# Tuning a minibinder against a Bacteroidota PIN domain protein

The target is a PIN domain-containing protein from Bacteroidota.

Target sequence: MKVFFDTNILIDFLSDRGAFTKYATILFQFASKKKISIYTSSHAIATTYYILKKYTDDKSLRRKLLDLMDLLEVLDVTKSQVKKALISDRADFEDGIQLLNAESVSGMAYIVTRNLRDFKDTSIPAIGPEAMVAMIEGK

Starting minibinder: QNEDEWTPEEMDRIHKRYLELYDKYYDLAEEALKDELKTGNKDVVYDEIYSIADHLAGKELLKEIRQ

Structure prediction before any mutation:
Amino acid sequence: MKVFFDTNILIDFLSDRGAFTKYATILFQFASKKKISIYTSSHAIATTYYILKKYTDDKSLRRKLLDLMDLLEVLDVTKSQVKKALISDRADFEDGIQLLNAESVSGMAYIVTRNLRDFKDTSIPAIGPEAMVAMIEGK
Amino acid sequence: QNEDEWTPEEMDRIHKRYLELYDKYYDLAEEALKDELKTGNKDVVYDEIYSIADHLAGKELLKEIRQ
Repeated sequence: MKVFFDTNILIDFLSDRGAFTKYATILFQFASKKKISIYTSSHAIATTYYILKKYTDDKSLRRKLLDLMDLLEVLDVTKSQVKKALISDRADFEDGIQLLNAESVSGMAYIVTRNLRDFKDTSIPAIGPEAMVAMIEGK
Repeated sequence: QNEDEWTPEEMDRIHKRYLELYDKYYDLAEEALKDELKTGNKDVVYDEIYSIADHLAGKELLKEIRQ
């Protein structure tokens, strides 16, 4: 199963913040066991760096991000994707880039995010991390 | 017992149910935090609303699919 992580899920994983870190960590454990394939955008990696550099030593943060990049596929943001996001009716330019990035991968099953309202009625369904864990665990 | 993966049809039902629960808890959280929306930073309060909605929807969904 292929899933796309938005920027907030990367921040959840790299920060020590309660329940949100828990479910992001479980999803990365599923990826290490090859139960899922995790994708994100190069934009999301860059945004995560700029948000977390305020709270973390730069050398330590860069190492964490390099280690993170070994656990997932980082997709290139293309000129075509940026143009298409700029043309869209929404002010939510960054979510537009992430959606177009996710759509470039055949068989993308879900966009994992806590902010489902930004991904309503998309070609790829959005789901929260806890619900994604429940779907992968089966029963 | 054999653990089975969800079928595509079951996953679609679970996902639709999750969306119903998310909208329910979003509306409840927004109402519960309406005073904070008037007096606080709206971006911070909406991030809390989104987080509450996702967490409660996920927790209730898990209980339903394990019954």

Every structure and binding outcome here comes from prediction rather than measurement.

## 1. Tyrosine 50 to phenylalanine

Relative to the starting design, our first reference, changing tyrosine 50 to phenylalanine seems to leave predicted complex formation unaffected. Tyr50, in the binder's second helix, rests against target Asn115. Phenylalanine keeps that contact and also reaches target Arg114, suggesting that the hydroxyl is dispensable here. The reference stays as it is.

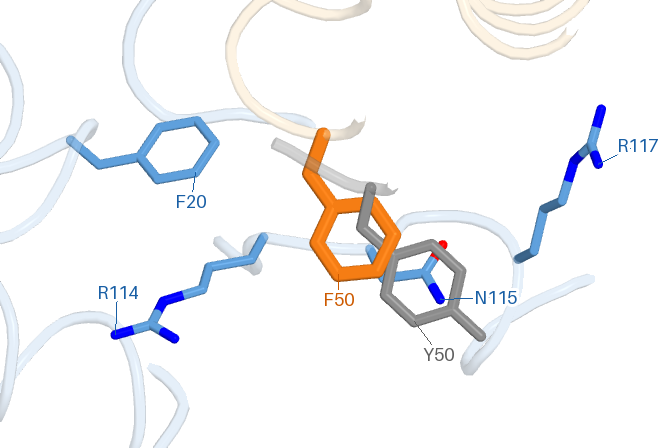
Tyrosine 50 (gray) to phenylalanine (orange), with target Phe20, Arg114, Asn115 and Arg117 in blue. Only one of the repeated predictions is pictured each time, with dashes for its possible hydrogen bonds; the discussion ignores those that don't recur across predictions.

## 2. Leucine 19 to valine

The predicted effect of leucine 19 to valine on binding is favorable. Leu19, in the first helix, only grazes target Leu116 and Ala126, and the shorter valine grazes Leu116 alone. Elsewhere, binder Asp47 gains a salt bridge to target Arg114, but that also appears in the neutral first mutant, so the contacts offer no clear explanation. This mutant becomes the reference.

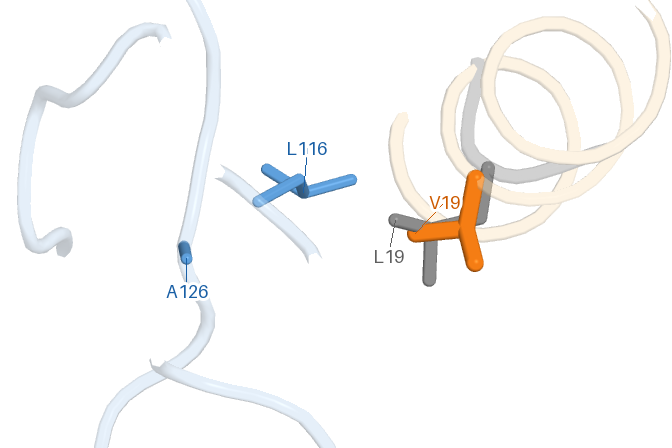
Leucine 19 to valine, beside target Leu116 and Ala126.

## 3. Histidine 15 to methionine

Per the model, binding moves sharply downward after changing histidine 15 to methionine. From the first helix, His15 nestles against target Tyr110, Pro125 and Ile127 and hydrogen bonds to the backbone of Ala126. The mutant cannot be placed reliably on the target. Flexible methionine has neither a flat ring nor a hydrogen bond donor in its side chain, and either loss could matter.

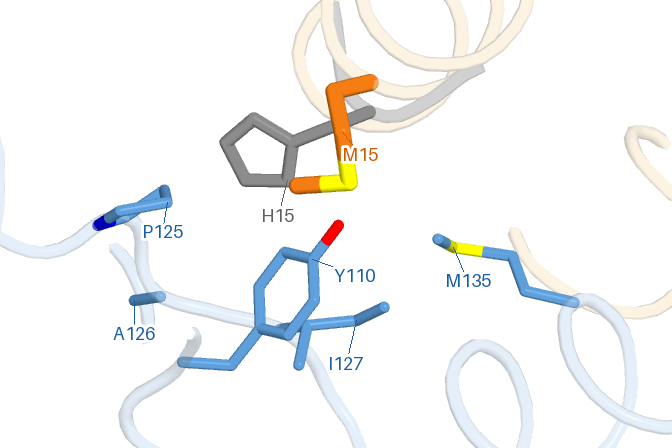
Histidine 15 to methionine, with target Tyr110, Pro125, Ala126 and Ile127.

## 4. Glycine 58 to lysine

Relative to the reference, glycine 58 to lysine is predicted to strongly disfavor complex formation. Gly58, in the second helix, just brushes target Glu130. Lysine might seem a natural partner for that acid, yet no trustworthy complex emerges. Perhaps the helix lies too close to the target to admit such a long side chain.

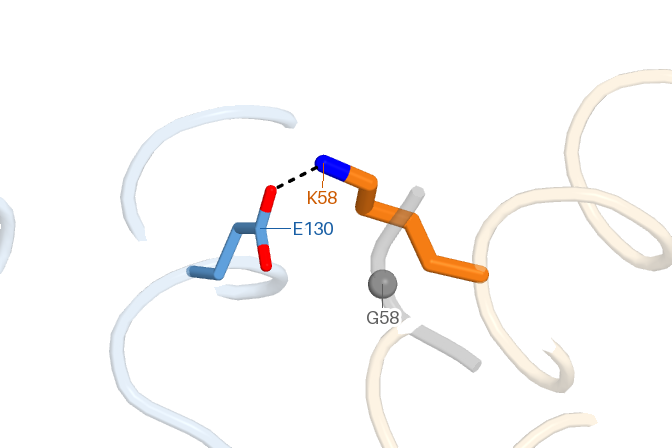
Glycine 58 to lysine, next to target Glu130.

## 5. Arginine 66 to phenylalanine

The computed effect of arginine 66 to phenylalanine on binding is severely detrimental. Arg66, at the end of the second helix, forms a salt bridge with target Glu137, while the mutant's placement is too uncertain to show new contacts. A rigid, oily ring may be a poor substitute for a flexible, positive side chain at this polar spot.

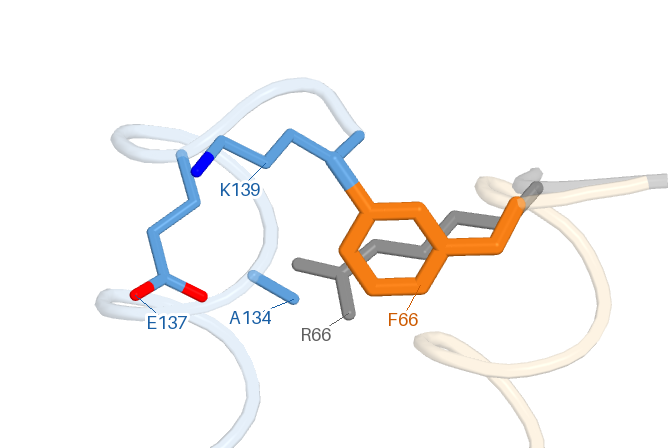
Arginine 66 to phenylalanine, with target Ala134, Glu137 and Lys139.

## 6. Aspartate 4 to leucine

Modelled binding moves downward with aspartate 4 to leucine. In the binder's opening loop, either residue makes a backbone-to-backbone hydrogen bond with target Lys139. The mutant even adds contacts, including those of binder Trp6 and Met11 with target Met135, so the interface leaves the decline unexplained. Asp4 stays.

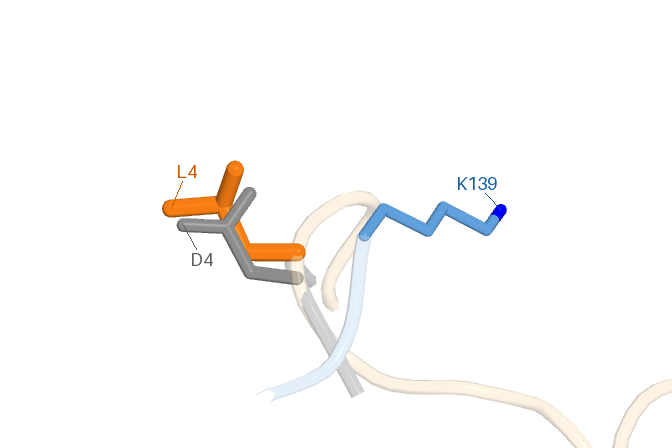
Aspartate 4 to leucine, beside target Lys139.

## 7. Asparagine 41 to aspartate

Asparagine 41 to aspartate seems to leave predicted complex formation unchanged. Neither residue makes lasting contact with the target from this binder loop, which may be why the added charge is tolerated. Shifts elsewhere, such as binder Asp54 meeting target Phe20, bring no net benefit, and the replacement is not kept.

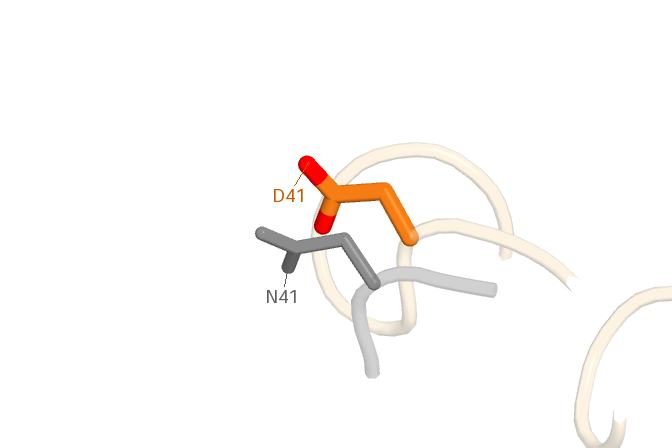
Asparagine 41 to aspartate, with no target residue near enough to draw.

## 8. Aspartate 23 to glutamate

The expected effect of aspartate 23 to glutamate on binding is neutral. Both acids form a salt bridge from the first helix to target Arg117. Arginine is long and flexible, so it can probably accommodate a partner that is one carbon longer. The reference retains Asp23.

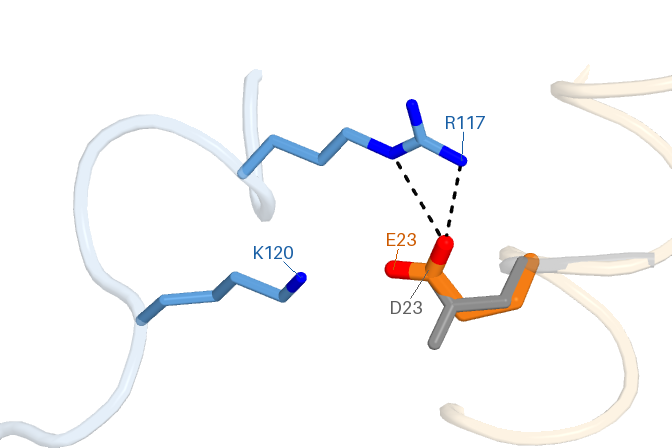
Aspartate 23 to glutamate, with target Arg117 and Lys120.

## 9. Glycine 58 to alanine

Per the model, binding moves upward after changing glycine 58 to alanine. Where glycine hardly reaches target Glu130, alanine settles against both Glu130 and Ala131, although binder Leu61 loses its own contact with Ala131. A methyl group plausibly fills a gap too small for lysine, and alanine also favors a helix more than glycine does. The new reference carries Val19 and Ala58.

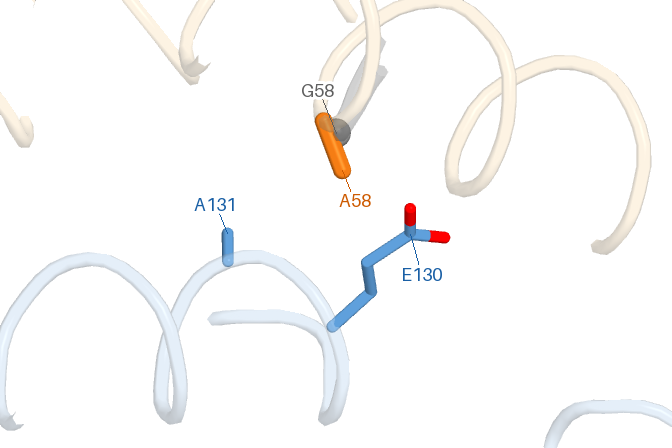
Glycine 58 to alanine, beside target Glu130 and Ala131.

## 10. Aspartate 47 to glutamate

Relative to the new reference, aspartate 47 to glutamate is predicted to leave complex formation unaffected. Asp47, in the second helix, forms salt bridges with target Arg17 and Arg114, whereas glutamate pairs only with Arg114. The link to Arg17 therefore looks expendable. The replacement is not carried forward.

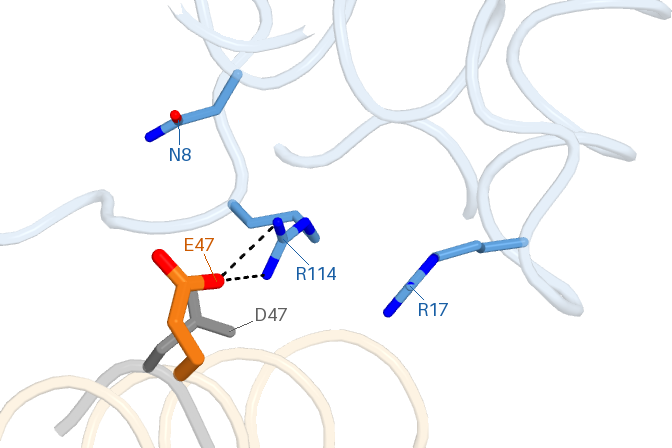
Aspartate 47 to glutamate, with target Asn8, Arg17 and Arg114.

## 11. Methionine 11 to isoleucine

The modelled effect of methionine 11 to isoleucine on binding is detrimental. Met11 extends from the first helix to target Met1, Tyr110 and Met135, while isoleucine only skims the latter two. Binder Ile14 also loses touch with target Met135, and binder Asp4 and Glu10 let go of target Lys139. The shorter, branched side chain probably lacks the reach for this hydrophobic patch, and Met11 stays.

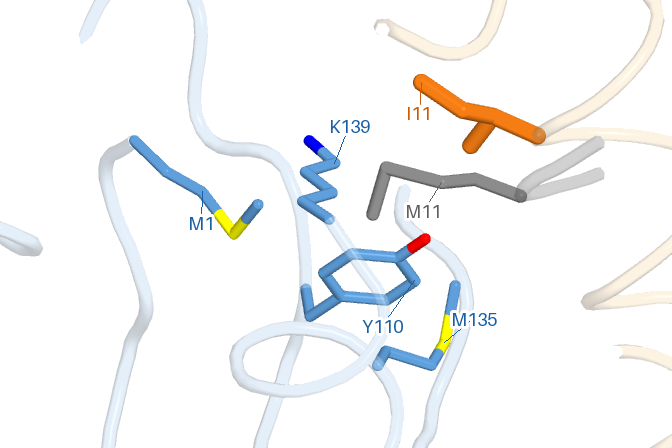
Methionine 11 to isoleucine, with target Met1, Tyr110, Met135 and Lys139.

## 12. Histidine 15 to tyrosine

Predicted binding moves neither up nor down with histidine 15 to tyrosine. Like histidine, tyrosine lies against target Tyr110, Pro125 and Ile127 and hydrogen bonds to the backbone of Ala126, which it now also leans on. Set beside the methionine mutant, this suggests that the site suits a ring able to hydrogen bond. The reference keeps His15.

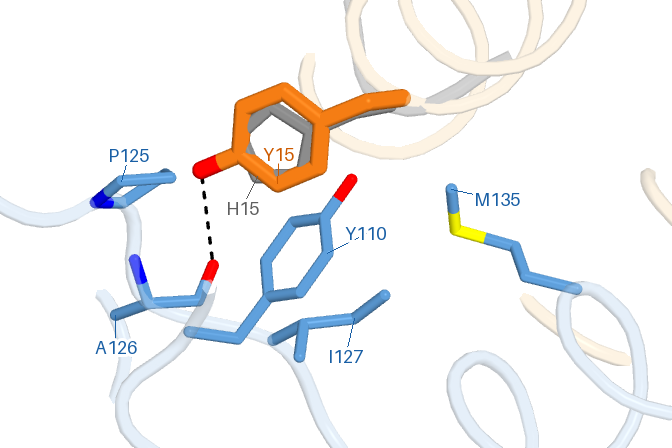
Histidine 15 to tyrosine, with target Tyr110, Pro125, Ala126 and Ile127.

## 13. Tyrosine 22 to glutamine

Tyrosine 22 to glutamine is computed to heavily disfavor complex formation. Tyr22, in the first helix, presses against target Leu116 and hydrogen bonds to the backbones of Arg114 and Leu116. Glutamine still touches Leu116 but loses those bonds, and binder Arg66 loses its salt bridge to target Glu137. Although glutamine is polar, it apparently cannot meet this target loop as a hydroxyl on a long, rigid ring does.

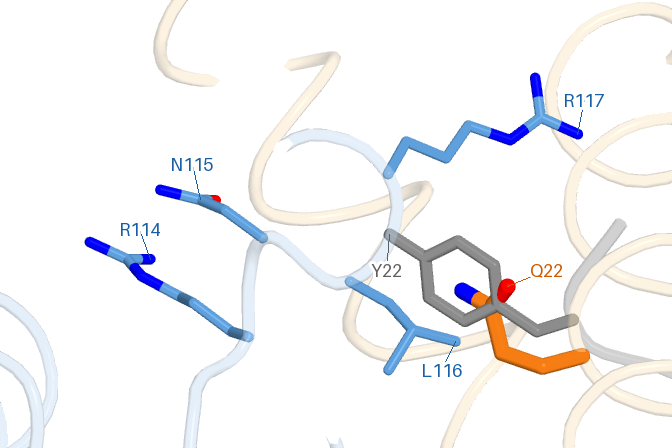
Tyrosine 22 to glutamine, with target Arg114, Asn115, Leu116 and Arg117.

## 14. Arginine 66 to lysine

The predicted effect of arginine 66 to lysine on binding is neutral. Lysine preserves the hydrogen bond that Arg66 now makes to the backbone of target Gly138, but gives up the salt bridge to Glu137. Losing that bridge is thus unlikely to explain the phenylalanine result alone, and a flexible, positive side chain may be enough. Arg66 remains.

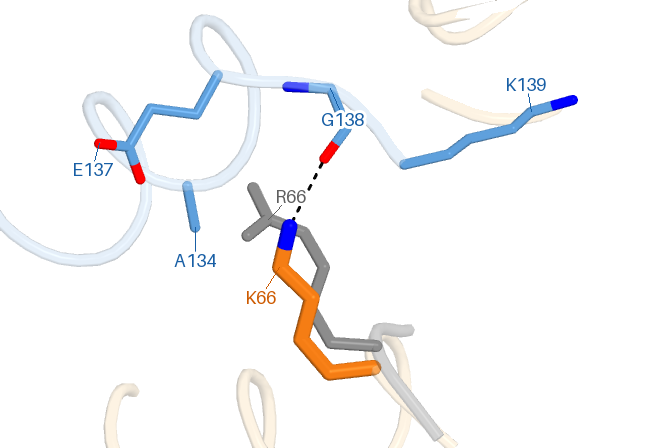
Arginine 66 to lysine, with target Ala134, Glu137, Gly138 and Lys139.

## 15. Glutamate 5 to isoleucine

Per the model, binding holds level after changing glutamate 5 to isoleucine. Glu5, in the opening loop, scarcely meets target Lys139. Isoleucine hydrogen bonds to it through its own backbone, while binder Asp4 loses its bond to the same residue. The loop seems to trade one attachment for another, and the reference is unchanged.

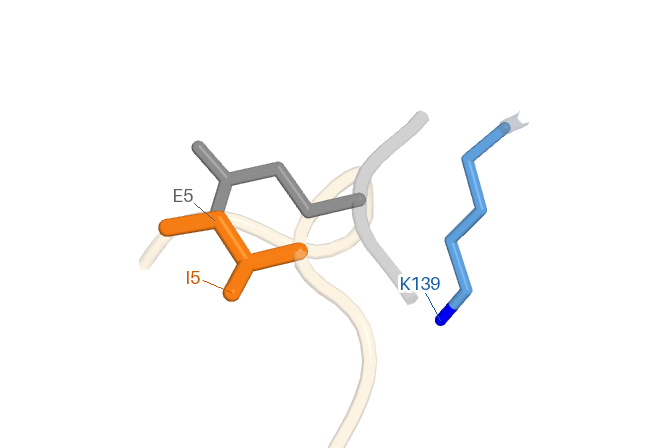
Glutamate 5 to isoleucine, beside target Lys139.

## 16. Glutamate 3 to proline

Relative to the reference, glutamate 3 to proline is predicted to favor complex formation. Both residues make only glancing contact with target Lys139. Farther away, binder Tyr50 gains contact with target Arg114, and binder Asp54 with target Gly128 and the backbone of Glu130. Binder Ser51 and Arg66 lose their bonds to target Arg114 and Glu137, respectively. Proline may help by stiffening the opening loop, though the contacts do not establish a cause. Pro3 joins the reference.

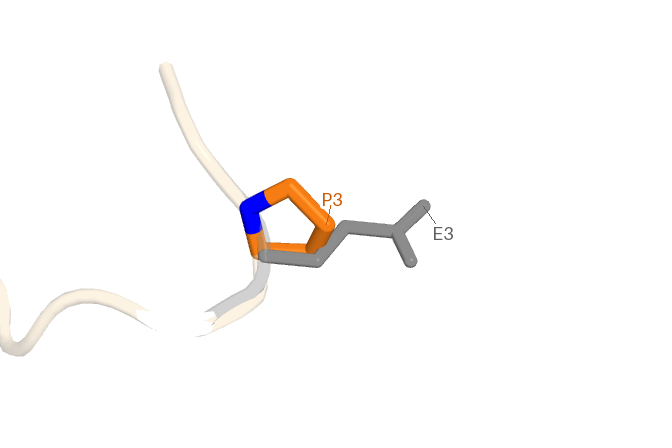
Glutamate 3 to proline, with no target residue close enough to show.

## 17. Isoleucine 14 to tyrosine

The computed effect of isoleucine 14 to tyrosine on binding is neutral. Ile14, in the first helix, sits against target Met135, which the bulkier tyrosine only brushes. Binder Trp6 gains a hydrogen bond to that methionine's backbone, possibly offsetting the looser fit. Ile14 is retained.

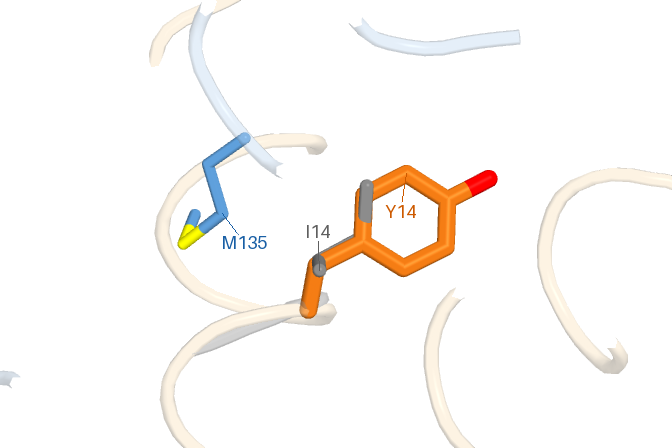
Isoleucine 14 to tyrosine, next to target Met135.

## 18. Tyrosine 50 to glutamine

Modelled binding moves downward with tyrosine 50 to glutamine. Glutamine still contacts target Arg114 and Asn115 but lacks the hydrogen bond Tyr50 now makes to Asn115. Binder Tyr22 also loses its bond to the backbone of target Leu116. Since phenylalanine is tolerated, albeit in an earlier reference, the missing ring is a likelier cause than the missing hydroxyl. Tyr50 stays.

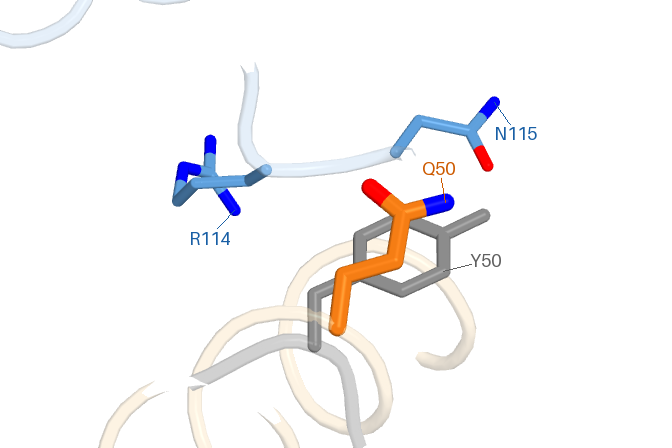
Tyrosine 50 to glutamine, with target Arg114 and Asn115.

## 19. Aspartate 23 to glutamate

Tried again with Pro3 and Ala58 present, aspartate 23 to glutamate seems to leave predicted complex formation unaffected. Either acid pairs with target Arg117, again suggesting that the exact length matters little. The reference stands.

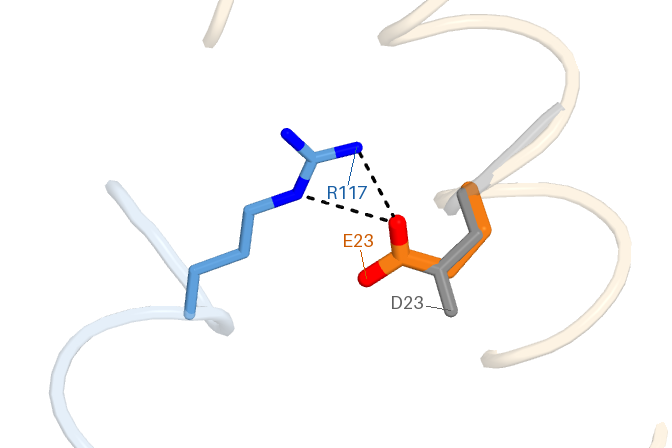
Aspartate 23 to glutamate, beside target Arg117.

## The resulting design

The best design overall is mutant 16, which combines glutamate 3 to proline, leucine 19 to valine and glycine 58 to alanine. It is predicted to bind far better than the starting design, and its interface is modelled with confidence.

Final minibinder: QNPDEWTPEEMDRIHKRYVELYDKYYDLAEEALKDELKTGNKDVVYDEIYSIADHLAAKELLKEIRQ

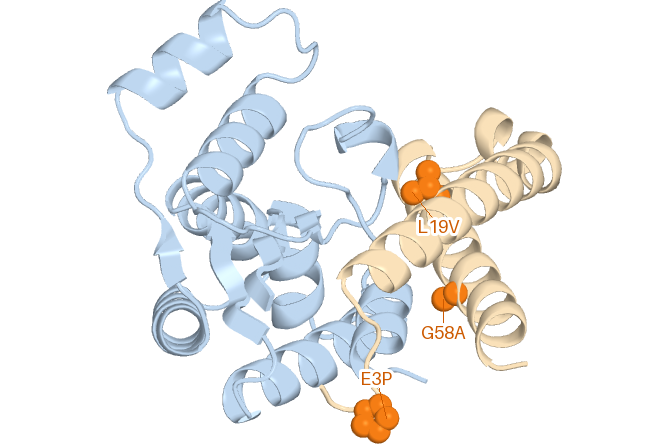
The whole final complex, with the target in pale blue, the binder in pale orange and side chains that differ from the start as orange spheres.

## What this target wants from a binder

The predictions favor a first helix that meets the target's loops with rings capable of hydrogen bonding. Binder position 15 takes histidine or tyrosine against target Pro125 to Ile127, and position 22 favors tyrosine against the backbone of target Arg114 and Leu116. At binder position 11, methionine's long, unbranched side chain suits the patch formed by target Met1, Tyr110 and Met135.

On the binder's second helix, the preferences are an aromatic ring at 50, a small alanine at 58 and a flexible, positive residue at 66. Either acid serves at binder positions 23 and 47, opposite target Arg117 and Arg114. Binder Pro3 and Val19 improve predicted binding while hardly touching the target, so the margins of the interface deserve attention too.

The predictions argue most strongly against methionine at binder position 15, glutamine at 22, lysine at 58 and phenylalanine at 66. They also disfavor leucine at 4, isoleucine at 11 and glutamine at 50. Overall, they favor keeping the rings and their bonds to the target's backbone, and fitting each side chain to the room available.